# Nanobody variants against VapC-2

Target, virulence associated protein C (VapC-2) from Archaeoglobi: MILDTSVIIRIFRDRNFFEVLKERIDDDVKITSVTAYELQRGAVYIMLKHGRDYEFKLIRDFLEEVEILSFTPKDSEISAMIWAKLREKGYELNDADIMISAVSIRENEKLVTLDRDFEYISRVSELDVDILEEEL

Starting nanobody: QVQLQESGGGLVQPGGSLRLSCAASGFTFSNYALSWVRQAPGEGREWVSSIFWIGDSTYYADSVKGRFTIARDNVKNTLYLLMDSLKSDDTAVYYCARLLDFGEYDSWGQGTQVTVSS

Structure prediction before any mutation:
């Protein structure tokens, strides 16, 4: 299964959330390269703005241990279809969420997230998504 | 209610050593990342060191790496900063803080003064 950016950030903040989540997920956990970028972007911003590289080092250590699925040209095609269907319905969603969803669909992997925006994506695609409550 | 209480500051000569302590209560101590942050007179707050809850992984600012050691005792709910080879540049108020990832501290102690002076 694939964890999105929101779940990874919550795990880093809250050990109890991670311990409860472990009972709910299998041991075959993956992220997308889009999530890797979002995590690294946040950590680099903090490093440049505040002179603190704790988050950068933490994310680097995490990315060395997790399976990362690439965003491919096929995923670009899937993303474009999702984007167009959402736009037709009057929705404007984060490109990263659409791209993560595309990888999940191509890989036939369940996506686990805290972000309700994926519900809209699931209405217009084959996305298999589990949207967690803030408090498990 | 989260409470953090620093102690162990004082006056020390250059090259000397100190151990700071931070007593914690009101939360499950072992479940959170914890940090030392310092503030020199007339300056902003500067991150010094953090300890993460996974594997008690430790992280240091380049200015203190190799001289300072962060540790915690999950039985006593106490965070430590072992400071060796102290320099005048280390003179500051040292704060204990609970770090939320991505730039947010949600709880602070009152601070303890460290003065490195000959």

The site had two mostly helical parts. Target residues Ile9 to Phe18 mixed hydrophobic side chains with Arg13, Asp14 and Arg15, while Leu39 to Ile59 offered a nonpolar patch along with Arg52, Tyr54 and Glu55. Numbering is sequential along each chain, not by an antibody scheme.

Every structure and outcome here was predicted, and no binding was measured. Each variant changed one binder residue in the incumbent, the best design so far, and was compared with it.

## Variant 1: Tyr59→Leu

The binder's CDR2 Tyr59 lay against target Tyr54, Lys57 and Leu58 and hydrogen-bonded to Asp61. With leucine, predicted affinity was far lower, so tyrosine stayed. No reliable binding mode emerged, perhaps because leucine supplies neither the flat ring nor the hydroxyl.

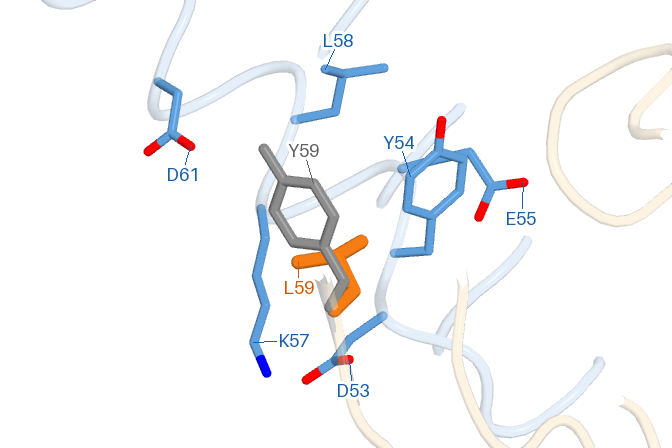
Tyr59→Leu overlaid on the earlier pose near target Tyr54, Lys57, Leu58 and Asp61, with the old side chain gray, the new one orange and target residues blue. Dashes in these pictures mark polar contacts in a single prediction; the discussion ignores those that don't recur across predictions.

## Variant 2: Asn31→Glu

In CDR1, Asn31 rested against target Arg15. Glutamate came out far behind in the prediction and was dropped. A salt bridge might have seemed plausible, but the complex was too uncertain to show one or to explain the loss.

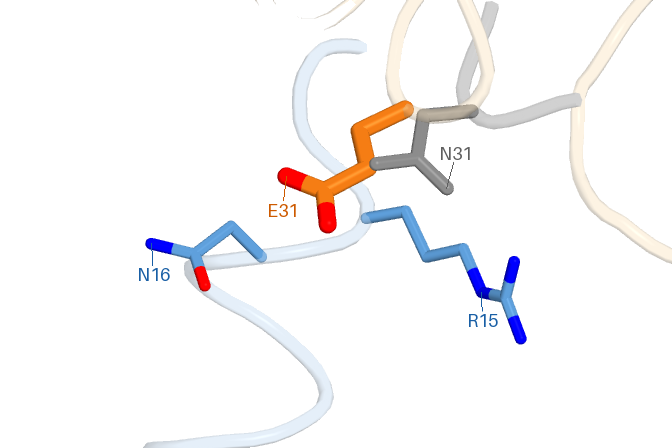
Asn31→Glu beside target Arg15 and Asn16.

## Variant 3: Phe102→Ile

Phe102 in CDR3 covered target Gly42, Ala43, Ile46, Glu55 and Ile59. The modelled interface deteriorated sharply with isoleucine, and the start remained the incumbent. The variant could not be placed reliably. Glycine and alanine leave room on a helix face, which a large ring probably filled better than a shorter, branched chain.

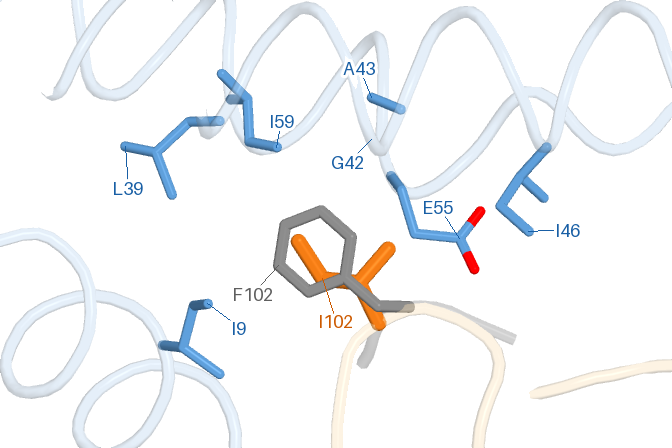
Phe102→Ile among target Gly42, Ala43, Ile46 and Ile59.

## Variant 4: Ser50→Arg

The small CDR2 residue Ser50 touched target Tyr54. Arginine brought a large predicted loss and was discarded. Its contacts were uncertain, though a long cation could crowd that tyrosine and repel target Arg52.

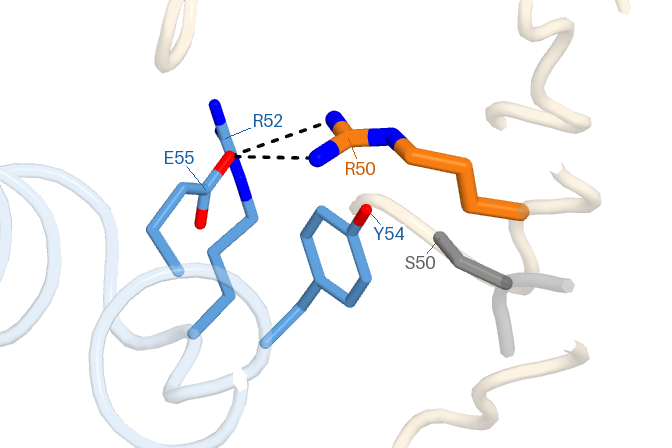
Ser50→Arg near target Arg52, Tyr54 and Glu55.

## Variant 5: Leu99→Asp

Leu99 in CDR3 also leaned on target Tyr54. Aspartate was superior by the score, and this variant became the incumbent.

Asp99 formed a salt bridge with target Arg52 and a hydrogen bond to Tyr54. These apparently outweighed the like charge of nearby target Glu55 and the contacts lost from binder Ser30, Trp53 and Tyr59 to target Arg15, Ile11 and Asp61, respectively.

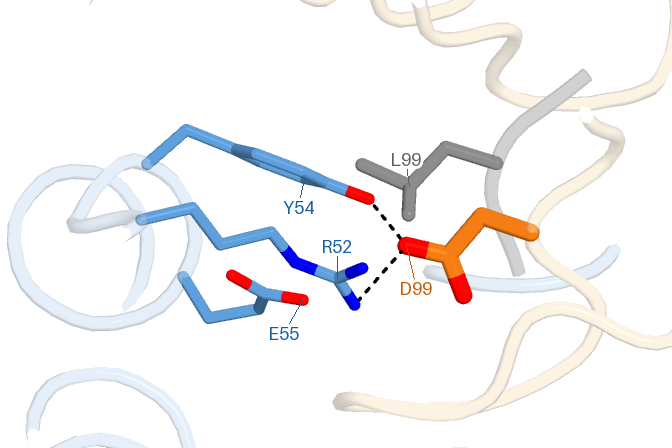
Leu99→Asp with target Arg52, Tyr54 and Glu55.

## Variant 6: Ser50→Asp

Binder Ser50 still sat against target Tyr54. Aspartate left predicted affinity much lower and was not kept. There was no dependable pose to inspect, but the position may be too confined for a charged group that must shed water.

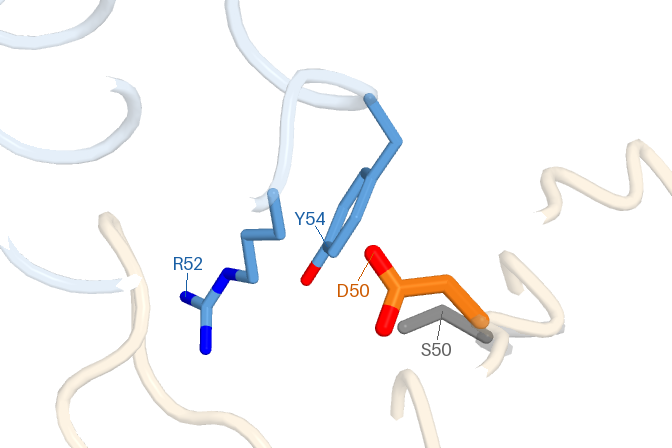
Ser50→Asp overlaid on the earlier pose beside target Arg52 and Tyr54.

## Variant 7: Ser30→Val

By now, CDR1 Ser30 only grazed target Arg15. Valine was far inferior by the score, so serine remained. The binder's placement became uncertain, and so faint an original contact does not explain why.

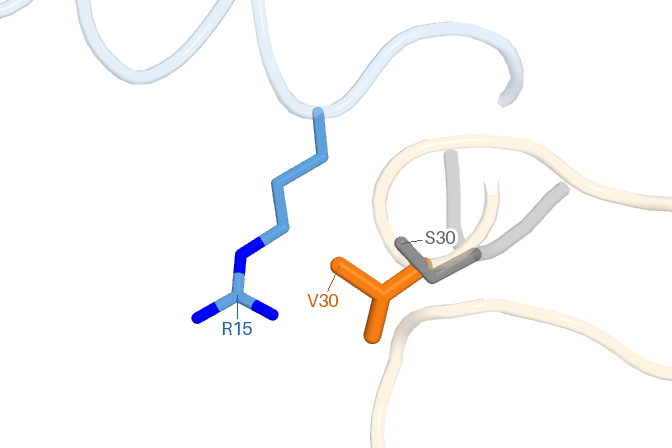
Ser30→Val next to target Arg15.

## Variant 8: Asp101→Tyr

Asp101 in CDR3 made only glancing contact with target Ile9, Arg13 and Arg52. The modelled interface improved with tyrosine, which was carried forward.

Tyr101 hydrogen-bonded to the backbone of target Phe12 and nestled against Phe12, Arg13, Tyr54, Glu55 and Leu58. Spanning both parts of the site probably accounted for the gain. Binder Tyr32 also gained packing and a hydrogen bond with target Asp14. Binder Phe52 shifted from target Phe12 and Leu58 to Tyr54, and binder Tyr59 lost touch with target Leu58.

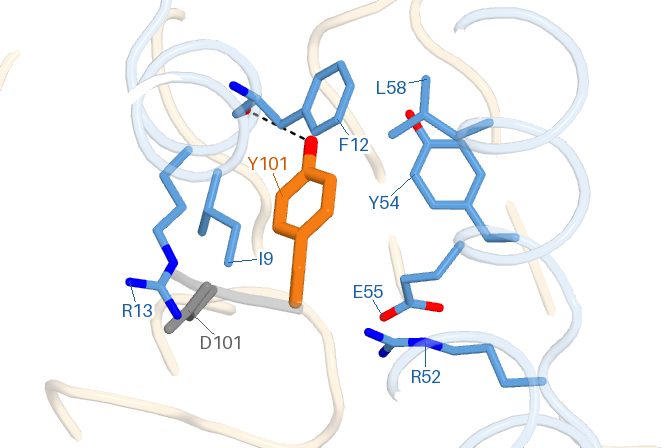
Asp101→Tyr amid target Phe12, Arg13, Tyr54, Glu55 and Leu58.

## Variant 9: Ser50→Asp

In this incumbent, binder Ser50 hydrogen-bonded to target Arg52. Aspartate again came out far behind in the prediction and was set aside. Even with an arginine nearby, no convincing complex formed, suggesting that the position suited a small, neutral residue.

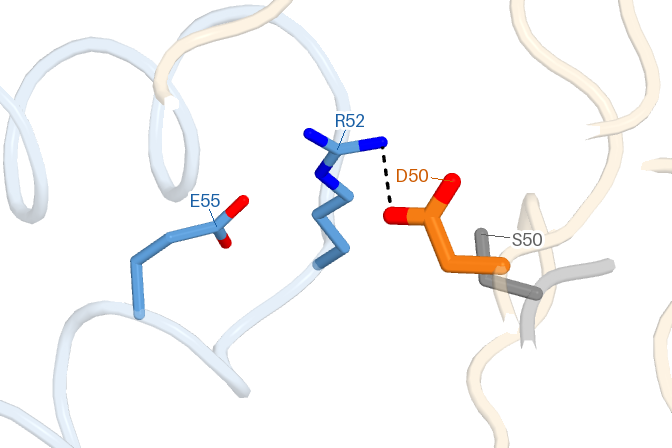
Ser50→Asp near target Arg52 and Glu55.

## Variant 10: Phe52→Ile

The binder's CDR2 Phe52 pressed against target Tyr54. Isoleucine gave a predicted gain and joined the incumbent.

Ile52 kept that contact, while neighbouring binder Trp53 gained a hydrogen bond to the backbone of target Ile11 and lost its packing against Phe12. The smaller side chain may have let the loop settle more favorably.

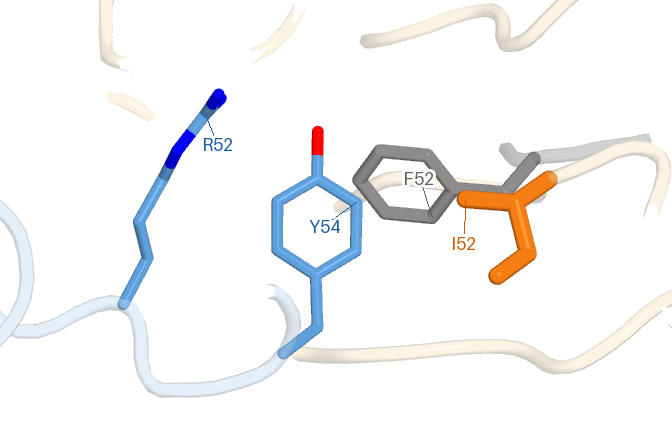
Binder Phe52→Ile beside target Arg52 and Tyr54.

## Variant 11: Asp99→Met

Binder Asp99 paired with target Arg52 and hydrogen-bonded to Tyr54, close to Glu55. The modelled interface deteriorated greatly with methionine, so aspartate stayed. No trustworthy pose resulted. Relieving the repulsion from Glu55 presumably could not repay the loss of both polar bonds.

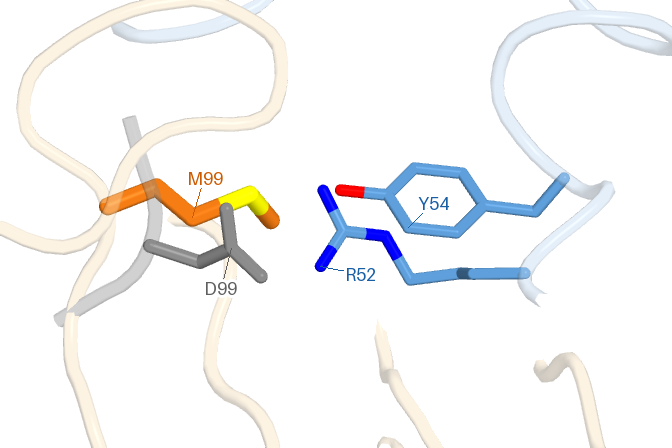
Asp99→Met with target Arg52 and Tyr54.

## Variant 12: Trp53→Asp

Trp53 in CDR2 lay across target Ile11, Arg15 and Phe18 and hydrogen-bonded to the backbone of Ile11 and Phe12. Predicted affinity was lower with aspartate, and the incumbent stood.

The new residue made a salt bridge with target Arg15, and binder Ser50 gained a hydrogen bond to target Tyr54. However, binder Asn31 lost its backbone bond to target Arg15, and binder Tyr32 its packing against target Arg13 and Asp14. An ion pair seemed a poor trade for the broad indole and these surrounding contacts.

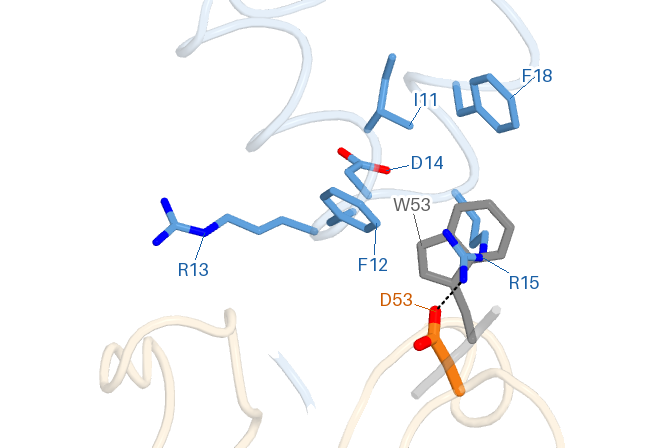
Binder Trp53→Asp near target Ile11, Phe12, Arg15 and Phe18.

## Variant 13: Tyr101→Asn

Binder Tyr101 now contacted target Phe12, Arg13, Glu55 and Leu58. Asparagine was inferior by the score and was not adopted.

Asn101 touched target Phe12 and Tyr54, hydrogen-bonded to Tyr54 and made a backbone hydrogen bond with Arg13, but did not reach Glu55 or Leu58. Target Arg13 also lost its packing with binder Tyr32 and its salt bridge with binder Glu104. Like aspartate, asparagine was probably too small for this space.

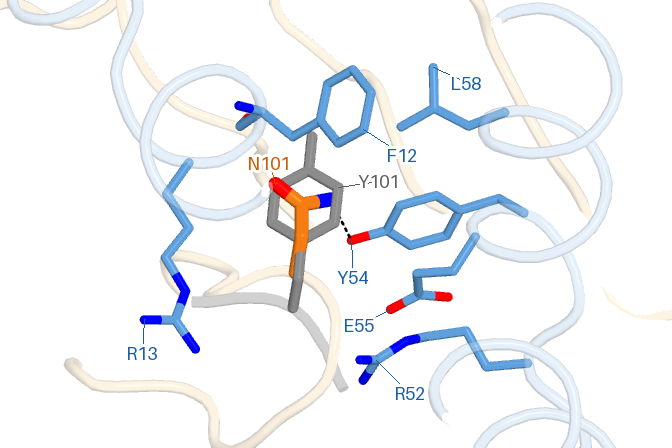
Tyr101→Asn among target Phe12, Arg13, Tyr54 and Leu58.

## Variant 14: Asp99→Phe

Binder Asp99 still held target Arg52 and Tyr54 through its polar bonds. Phenylalanine caused a large predicted loss and was rejected. Its placement was unreliable, but like leucine and methionine it lacks the carboxylate that this position seemed to favor.

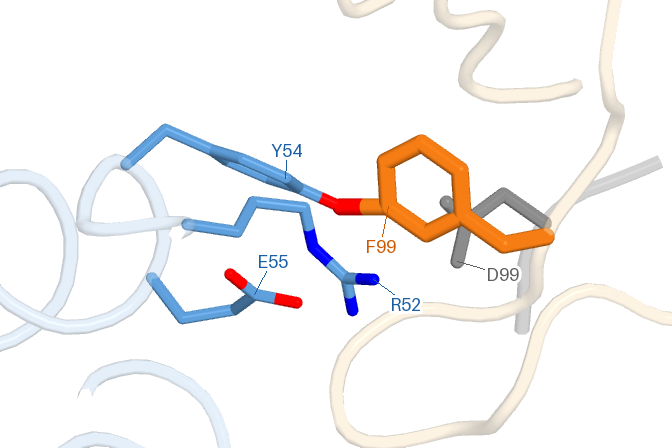
Asp99→Phe beside target Arg52, Tyr54 and Glu55.

## Variant 15: Leu100→Arg

Leu100 in CDR3 lay along target Arg13 and shared a backbone hydrogen bond with it. Arginine finished about level in the prediction, leaving the incumbent in place.

Both contacts survived, although like charges were now close and binder Tyr32 lost its packing against target Arg13. A backbone interaction may have made the side chain's identity less important.

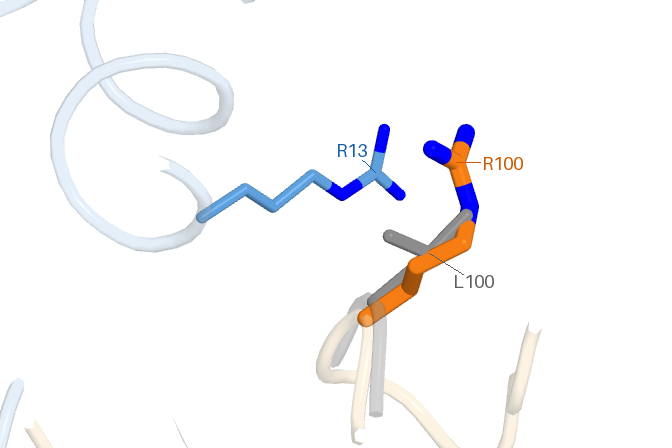
Leu100→Arg alongside target Arg13.

## The final design

The best design combined Leu99→Asp, Asp101→Tyr and Phe52→Ile. It came out far ahead of the start in the prediction, with a confidently modelled interface.

Final sequence: QVQLQESGGGLVQPGGSLRLSCAASGFTFSNYALSWVRQAPGEGREWVSSIIWIGDSTYYADSVKGRFTIARDNVKNTLYLLMDSLKSDDTAVYYCARDLYFGEYDSWGQGTQVTVSS

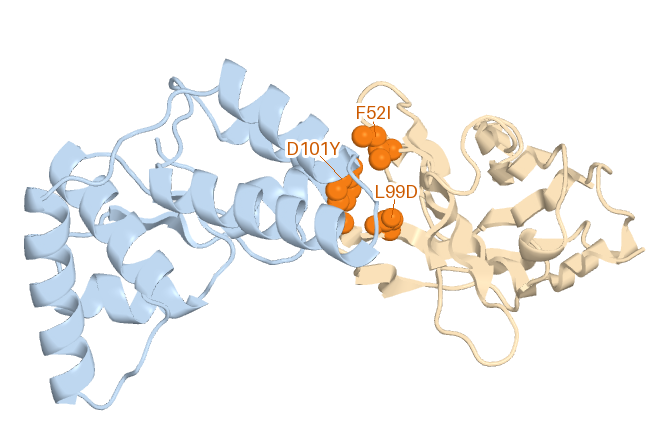
The final complex, with the target pale blue, the binder pale orange and the side chains that differ from the start as orange spheres.

## What this target wants from a binder

In CDR3, the predictions favor aspartate at 99 to engage target Arg52 and Tyr54, tyrosine at 101 to span target Phe12, Arg13, Glu55 and Leu58, and phenylalanine at 102 to cover the patch around target Gly42 and Ala43. In CDR2, they favor a small, neutral residue at 50, isoleucine over phenylalanine at 52, and tryptophan at 53 against target Ile11, Arg15 and Phe18. Binder Ser30, Asn31 and Tyr59 also look worth keeping, though each faced only one alternative.

The changes to avoid, by these predictions, are either charge at binder position 50, hydrophobic residues at 99, small polar ones at 53 or 101, and aliphatic replacements for the rings at 59 and 102. A nearby target arginine was not reason enough to add an acid: that gave a predicted gain at 99, but losses at 31, 50 and 53.